# Single replacements in a nanobody against a bacterial pyrophosphatase

## Sequences and site

Target, a bacterial pyrophosphatase: MTKQTLQDALIDIKLSWHIAKDRHPRKFSSPHEGYAVLLEEVDELWDEVKKKTFDKEAARKEAVQIGAIVIRFITELC

Starting nanobody (VHH): QVQLVESGGGLVQPGRSLRLSCAASGYISSDDRMAWYRQAPGKQRELVASIVLEKYAEYADSVKGRFTISRDNGKNTVYLQMNSLKPEDTAVYYCNVDQRKYWGQGTQVTVSS

Backbone model:
């Protein structure tokens, strides 16, 4: 796998956001819900970071999910 | 396990078209990202196009408007329609399934006069 460019990262995040909207079309009901969902995903990334052996692919998946939630927060609540 | 087999590569003149196919053996969810990457000699492998759910596609800027990715979940196959080919598109093209990290062996595309 080549080093991922900015383009690759943005594409991954956008596609993850599309999957989420298709599966769960309900928007965040409040800023509190949006924040809580984001915090949960950040904790998932932290769980990968604190492991003795860093799994780049697992961490990438968590980071992409965080990005997708950020897009949801912006587009649905802001 | 998923095995990926690319086909459709070849030698073509600039301005012509090719259609790549990648048939998967094994289960692939509609949520799994299927993608095409390419690697030219001496260069790093780069993302060309990705698709999820048979309908959400994204493209590298260098191929936007010329290439179209599609997938047929019923045939377990992803396609890359490459129009208006340029010498700069010369590369080995690889099929990829994101969640399984499976890669095909690649198919050569050469665009030359």
């Amino acid at each position: 796998m080549t080093k991922q460019t900015l383009q690759d990262a943005l594409i991954d995040i956008k596609l993850s956001w599309h999957i989420a909207k298709d599966r769960h079309p309900r928007k965040f009901s409040s800023p509190h819900e949006g924040y809580a969902v984001l915090l949960e995903e950040v904790d998932e990334l932290w769980d990968e970071v604190k492991k003795k052996t860093f799994d780049k692919e697992a961490a990438r998946k968590e980071a992409v999910q965080i990005g997708a939630i950020v897009i949801r927060f912006i587009t649905e609540l802001c | 396990q998923v095995q990926l087999v690319e086909s459709g590569g070849g030698l073509v003149q600039p301005g012509r078209s090719l259609r790549l196919s990648c048939a998967a053996s094994g289960y692939i969810s509609s949520d799994d990202r299927m993608a095409w990457y390419r690697q030219a000699p001496g260069k790093q492998r780069e993302l060309v196009a990705s698709i999820v759910l048979e309908k959400y596609a994204e493209y590298a800027d260098s191929v936007k408007g010329r290439f179209t990715i599609s997938r047929d979940n019923g045939k377990n196959t992803v396609y890359l329609q490459m129009n208006s080919l340029k010498p700069e598109d010369t590369a080995v093209y690889y099929c990829n399934v994101d969640q399984r990290k499976y890669w095909g062996q690649g198919t050569q595309v050469t665009v030359s006069s």

The site was a mostly helical surface on which target Ile11, Leu15 and Ile19 lay among charged residues, including Asp8, Asp12, Asp22, Arg23, Arg60 and Lys61. Numbering is sequential along each chain, without an antibody scheme.

All structures and binding effects described here were computed, not measured. Each round made one replacement in the binder and compared it with the incumbent, the best design so far.

## CDR3 and the CDR2 surface

Round 1 introduced p.Gln99Leu in CDR3. The starting design had no reliable pose, so no contacts could be assigned to Gln99. With this replacement, the binder was predicted to hold the target more firmly, and the variant became the incumbent. Leu99 packed against target Asp12 and Lys61, probably using their side-chain carbons as a nonpolar seat.

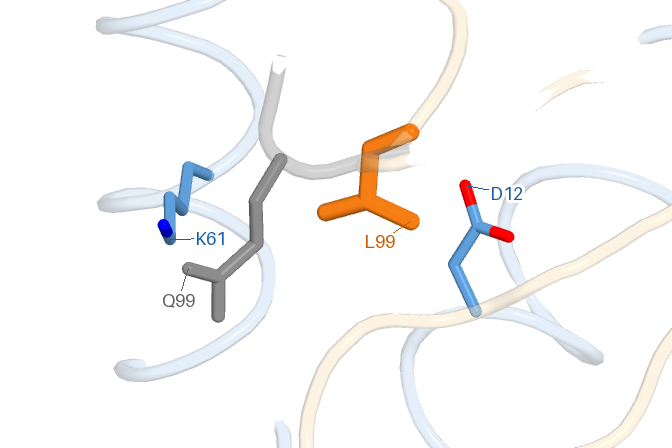
Binder p.Gln99Leu beside target Asp12 and Lys61, with the old binder laid onto the new pose (old side chain gray, new one orange, target residues blue). Throughout, dashed lines are the polar contacts of just the one model drawn; only those that persist from model to model count as bonds in the text.

Round 2 tested p.Ser50Tyr in CDR2, where the serine grazed target Ile11 and Leu15. The replacement reduced predicted affinity and was dropped. The complex could no longer be modelled with confidence, perhaps because there was too little room for a ring.

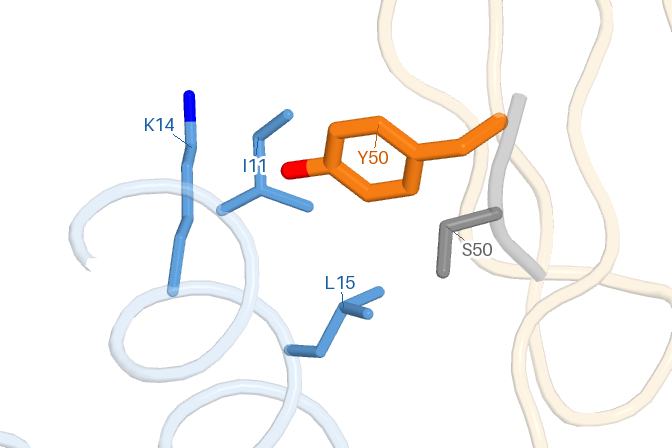
Binder p.Ser50Tyr with target Ile11, Lys14 and Leu15.

Round 3 made p.Leu53Lys in CDR2, replacing a leucine that rested on target Ile19 and Asp22. Predicted binding improved, and the replacement was carried forward. Lys53 still packed on Ile19 and formed a salt bridge with Asp22, while binder Lys55 lost its own bridge to that residue. A carbon chain with a positive tip plausibly suited this boundary between nonpolar and acidic surface.

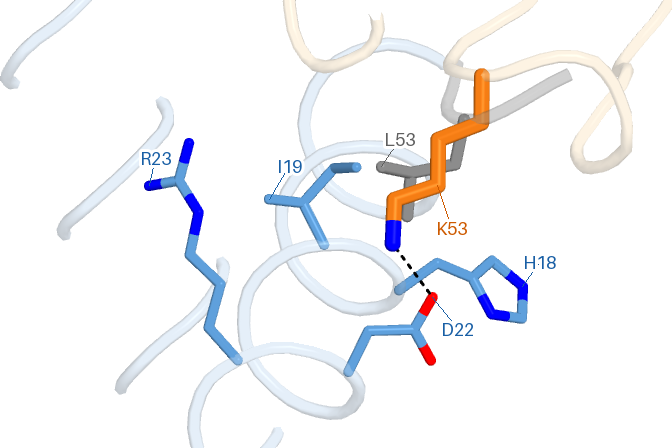
Binder p.Leu53Lys with target His18, Ile19, Asp22 and Arg23.

Round 4 examined p.Val52Lys at the neighboring position, where valine packed against target Leu15 and Ile19. The prediction was for much weaker binding, and the incumbent stood. No dependable pose emerged. Here the lysine probably brought its charge into a hydrophobic patch with no acidic partner.

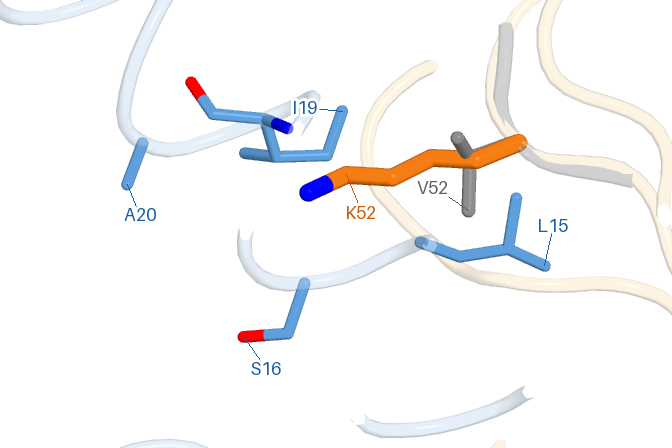
Binder p.Val52Lys laid onto the earlier design's pose, with target Leu15, Ser16, Ile19 and Ala20.

Round 5 tried p.Ser50Val. In the incumbent, Ser50 made only glancing contact with target Ile11, Asp12 and Leu15. Following the replacement, the binder was expected to bind less tightly, so serine stayed. Val50 packed on Leu15 and binder Lys55 regained its bridge to target Asp22, but binder Tyr37 and Leu99 lost contact with target Asp8 and Asp12, respectively. As with tyrosine, extra bulk may have disturbed how the binder sat.

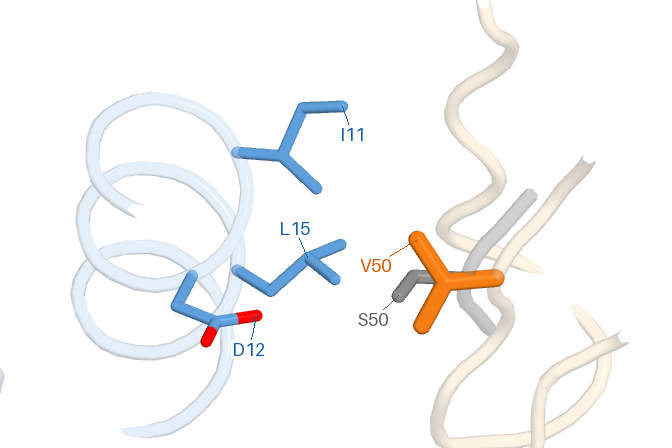
Binder p.Ser50Val with target Ile11, Asp12 and Leu15.

## Position 56 and the CDR3 loop

Round 6 introduced p.Leu99Pro, removing the leucine that lay against target Asp12 and Lys61. The modelled interaction was severely undermined, and the variant was discarded. Its pose was uncertain. Proline has less reach than leucine and constrains the backbone, and either property could have displaced the loop.

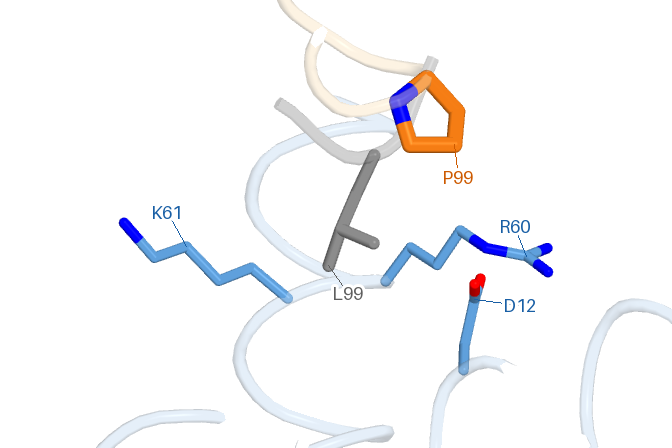
Binder p.Leu99Pro laid onto the earlier design's pose, with target Asp12, Arg60 and Lys61.

Round 7 tested p.Leu99Gln, returning the starting residue to the same contact with target Asp12 and Lys61. The binder was predicted to hold the target far less firmly, and leucine was retained. Gln99 only brushed target Asp12, Arg60 and Lys61, while binder Tyr37 and Arg100 stopped packing on target Asp8 and Arg60, respectively. A polar amide appeared to be a poor substitute for leucine's nonpolar fork.

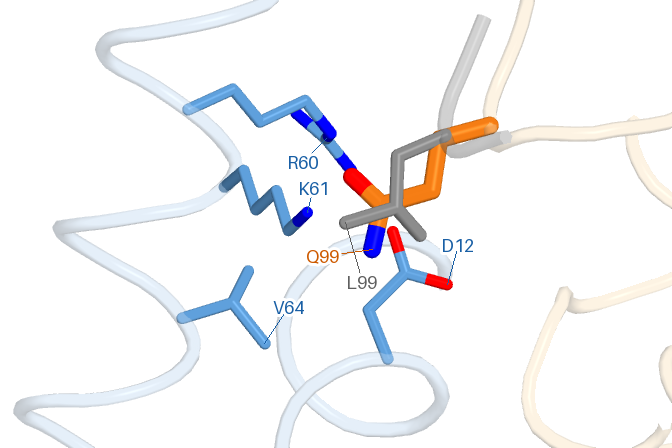
Binder p.Leu99Gln with target Asp12, Arg60, Lys61 and Val64.

Round 8 made p.Tyr56Met in CDR2. The tyrosine packed against target His18 and Asp22 and hydrogen-bonded to the latter. The replacement sharply reduced computed affinity and was not kept. Met56 reached only His18, suggesting that a flexible nonpolar chain could not replace the grip on Asp22.

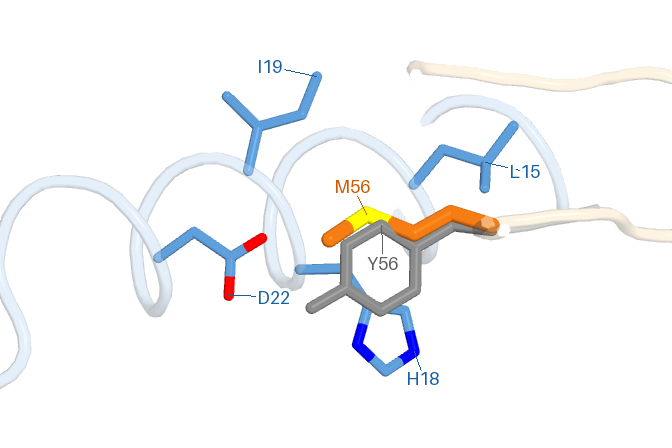
Binder p.Tyr56Met with target Leu15, His18, Ile19 and Asp22.

Round 9 examined p.Leu99Val, shortening the side chain that met target Asp12 and Lys61. Predicted binding deteriorated greatly, leaving the incumbent in place. The variant could not be placed reliably on the target. Valine is hydrophobic, but it is one carbon shorter and branches near the backbone, so it probably failed to span the gap.

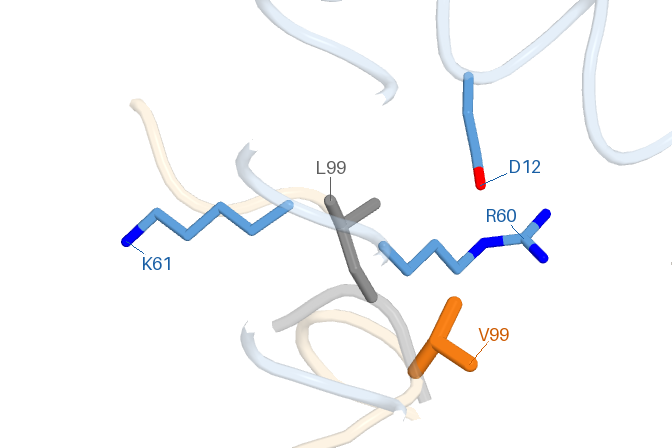
Binder p.Leu99Val laid onto the earlier design's pose, with target Asp12, Arg60 and Lys61.

Round 10 tried p.Arg100Ile in CDR3. The arginine formed a salt bridge with target Asp8 and packed against target Arg60, despite their like charges. The prediction was for a large loss of binding, and the variant was set aside. No convincing pose was found, possibly because a short, branched hydrocarbon had no polar group to offer these charged surroundings.

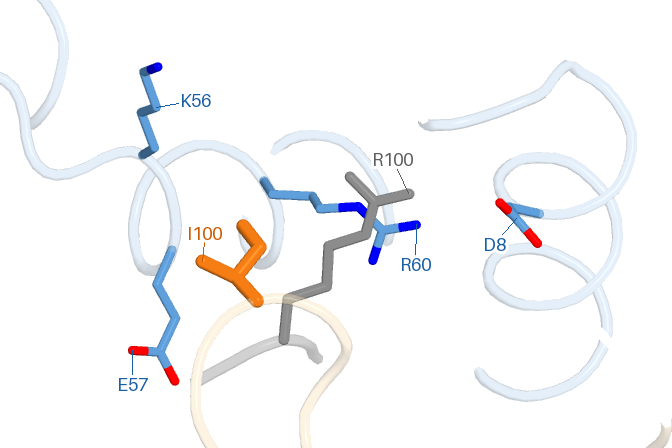
Binder p.Arg100Ile with target Asp8, Lys56, Glu57 and Arg60.

Round 11 introduced p.Tyr56Asn in place of the ring that contacted target His18 and Asp22. The binder was expected to bind much less tightly, so tyrosine stayed. The pose became unreliable. Asparagine can donate hydrogen bonds, but it probably lacked the reach and packing surface needed here.

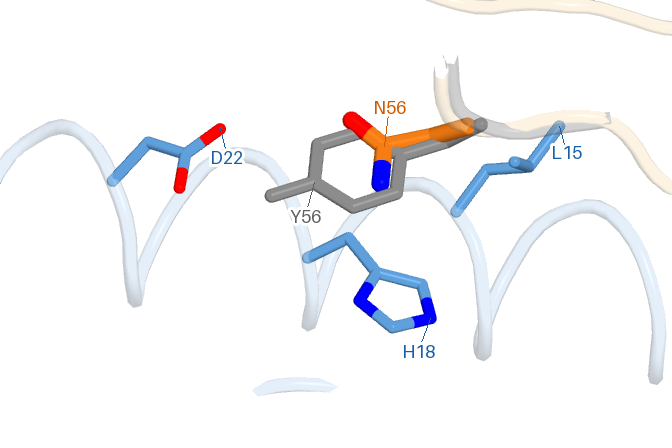
Binder p.Tyr56Asn with target Leu15, His18 and Asp22.

Round 12 tested p.Tyr56Phe, removing only the hydroxyl from the residue that packed on target His18 and hydrogen-bonded to target Asp22. The modelled interaction was strongly undermined, and the replacement was rejected. Phe56 still packed on both residues, but the hydrogen bond was gone. Binder Val52 and Tyr37 lost contact with target Leu15 and Asp8, respectively, although binder Lys55 again bridged to Asp22. The hydroxyl therefore seemed to help position the wider interface.

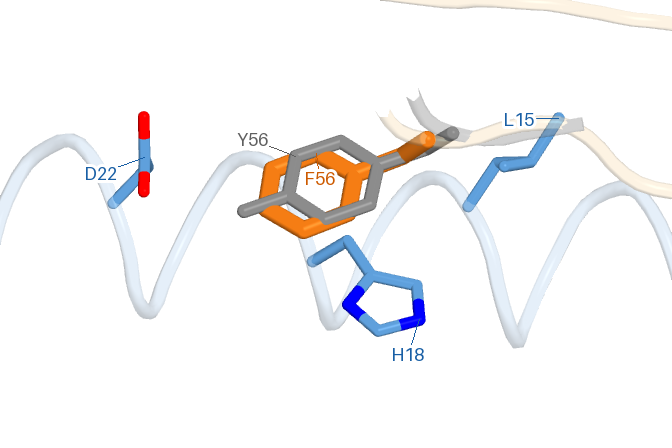
Binder p.Tyr56Phe with target Leu15, His18 and Asp22.

Round 13 made p.Arg100Gln, exchanging the arginine that paired with target Asp8 and lay against target Arg60. The binder was predicted to hold the target about as firmly, and the incumbent was kept. Gln100 still packed on Arg60 and hydrogen-bonded to target Gln4. Binder Tyr37 left target Asp8, while binder Tyr37, Gln44 and Arg45 gained contacts with the target's first three residues. These gains, with relief of the like-charge pairing, may have offset the lost salt bridge.

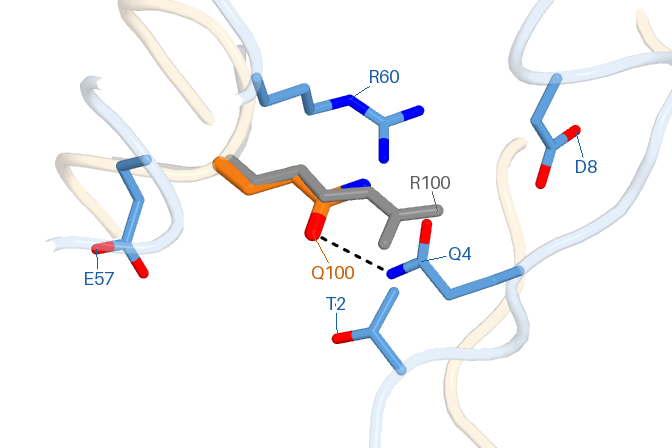
Binder p.Arg100Gln with target Thr2, Gln4, Asp8, Glu57 and Arg60.

## Contacts across the three loops

Round 14 examined p.Tyr59Phe in CDR2, where the tyrosine only skimmed target Gln7 and Ile11. The replacement was essentially neutral for predicted affinity and was not adopted. Phe59 made the same faint contacts, and binder Leu99 gained packing on target Val64. Unlike the hydroxyl at position 56, this one had no hydrogen bond to the target, which likely explained the tolerance.

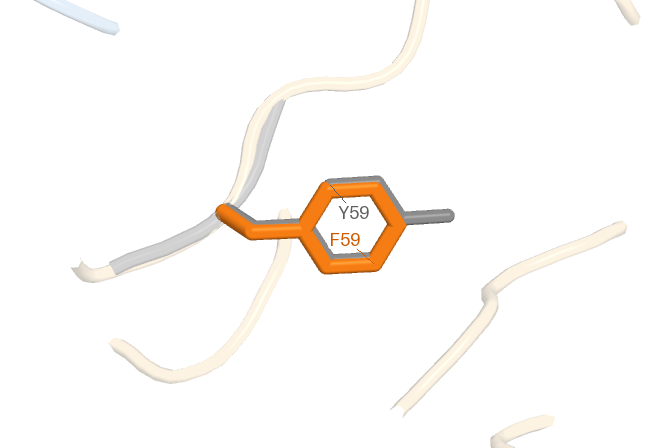
Binder p.Tyr59Phe, with no target residue close enough to be drawn.

Round 15 tried p.Asp31Asn in CDR1. The aspartate packed on target Ile19 and formed a salt bridge with target Arg23. Predicted binding deteriorated, and aspartate was retained. Asn31 preserved the packing but not the bridge. Because the two side chains are similar in shape, the missing charge was the likely cause.

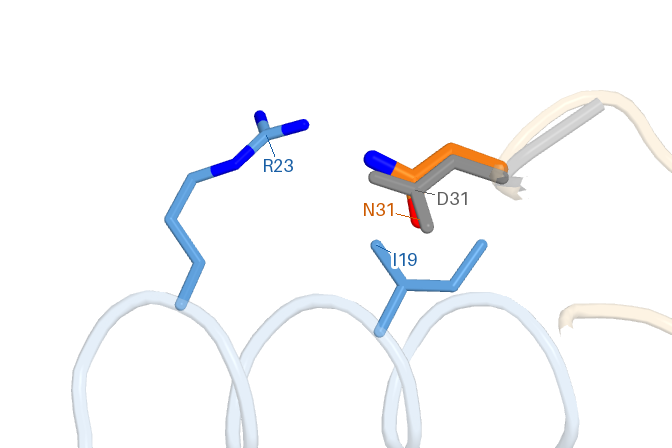
Binder p.Asp31Asn with target Ile19 and Arg23.

Round 16 introduced p.Leu99Phe, enlarging the residue seated on target Asp12 and Lys61. The prediction was for substantially weaker binding, and the incumbent stood. Phe99 kept both contacts and also reached target Val64, but binder Tyr37 and Arg100 no longer packed on target Asp8 and Arg60, respectively. The ring may have been too bulky to fit without shifting its neighbors.

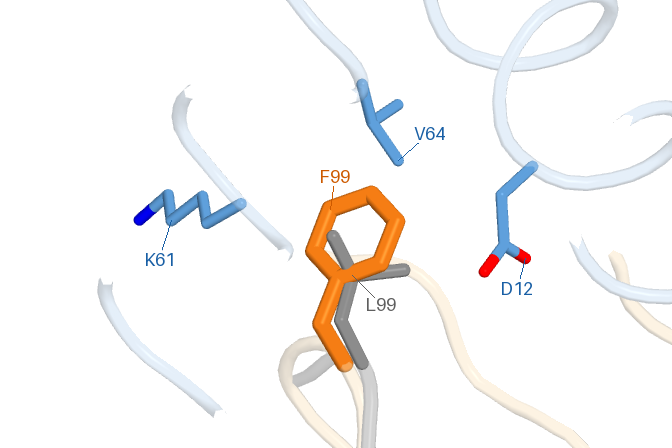
Binder p.Leu99Phe with target Asp12, Lys61 and Val64.

Round 17 tested p.Arg33His in CDR1, where the arginine formed a salt bridge with target Asp12. The binder was expected to bind more tightly, and this variant became the incumbent. His33 packed on target Asp12 and Leu15 and hydrogen-bonded to target Ser16, while binder Leu99 gained contact with target Val64. A compact polar ring apparently fitted well enough to outweigh the salt bridge. Binder Tyr37 again left target Asp8, so that loss alone was unlikely to explain the earlier setbacks.

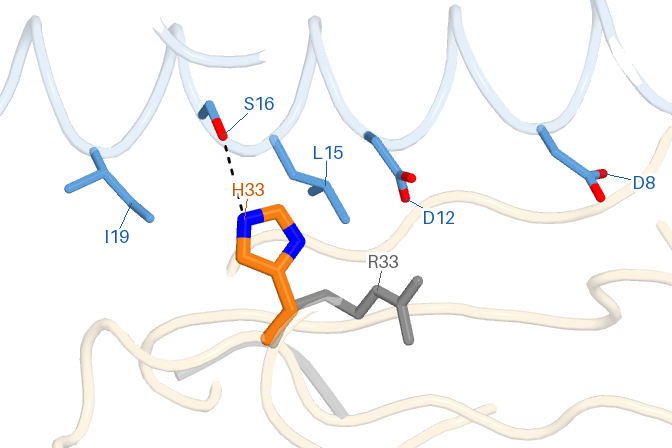
Binder p.Arg33His with target Asp8, Asp12, Leu15, Ser16 and Ile19.

Round 18 made p.Tyr56Lys, replacing the tyrosine that packed on target His18 and hydrogen-bonded to target Asp22. The modelled interaction was greatly undermined, and the variant was dropped. No trustworthy pose remained. Although lysine could in principle pair with Asp22, its flexible chain probably could not reproduce a rigid ring with a fixed hydroxyl.

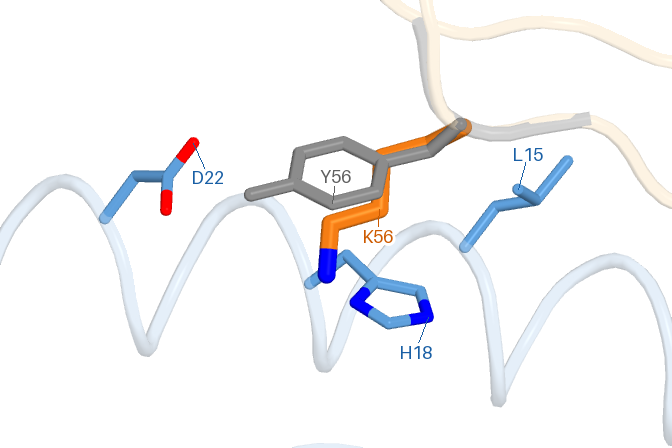
Binder p.Tyr56Lys laid onto the earlier design's pose, with target Leu15, His18 and Asp22.

## The assembled interface

The best design was p.Arg33His/p.Leu53Lys/p.Gln99Leu. It had a confidently modelled interface and was predicted to bind far better than the starting nanobody.

Final sequence: QVQLVESGGGLVQPGRSLRLSCAASGYISSDDHMAWYRQAPGKQRELVASIVKEKYAEYADSVKGRFTISRDNGKNTVYLQMNSLKPEDTAVYYCNVDLRKYWGQGTQVTVSS

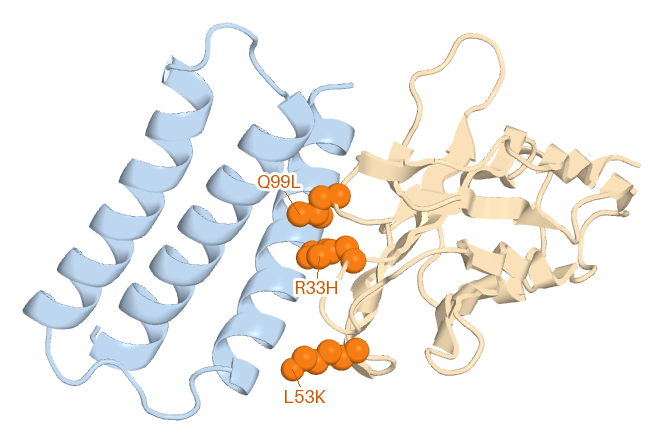
The whole final complex, with the target pale blue, the binder pale orange and the side chains that differ from the start shown as orange spheres.

## What the target wants from a binder

The predictions favored nonpolar contact at the center of the site and matched polar groups around it. Binder Val52 covered target Leu15 and Ile19, next to a small serine at position 50 and a histidine at position 33 that combined packing with a hydrogen bond to target Ser16. Target Asp22 was best served by binder Lys53 and by both the ring and the hydroxyl of binder Tyr56. Target Arg23 favored a negative charge at binder position 31.

In CDR3, position 99 favored leucine, a medium-sized nonpolar side chain against target Asp12, Lys61 and Val64. Position 100 accepted a long polar residue, either arginine or glutamine. Binder Glu58 and Asp98 formed salt bridges with target Lys14 and Lys61, respectively, and framework Leu47 packed on target Asp8 and Ile11, but these positions were not varied.

The predictions argued against added bulk at binder position 50, lysine at 52, loss of the charge at 31 and isoleucine at 100. They also disfavored every tested alternative to Tyr56 and Leu99, even the chemically similar ones.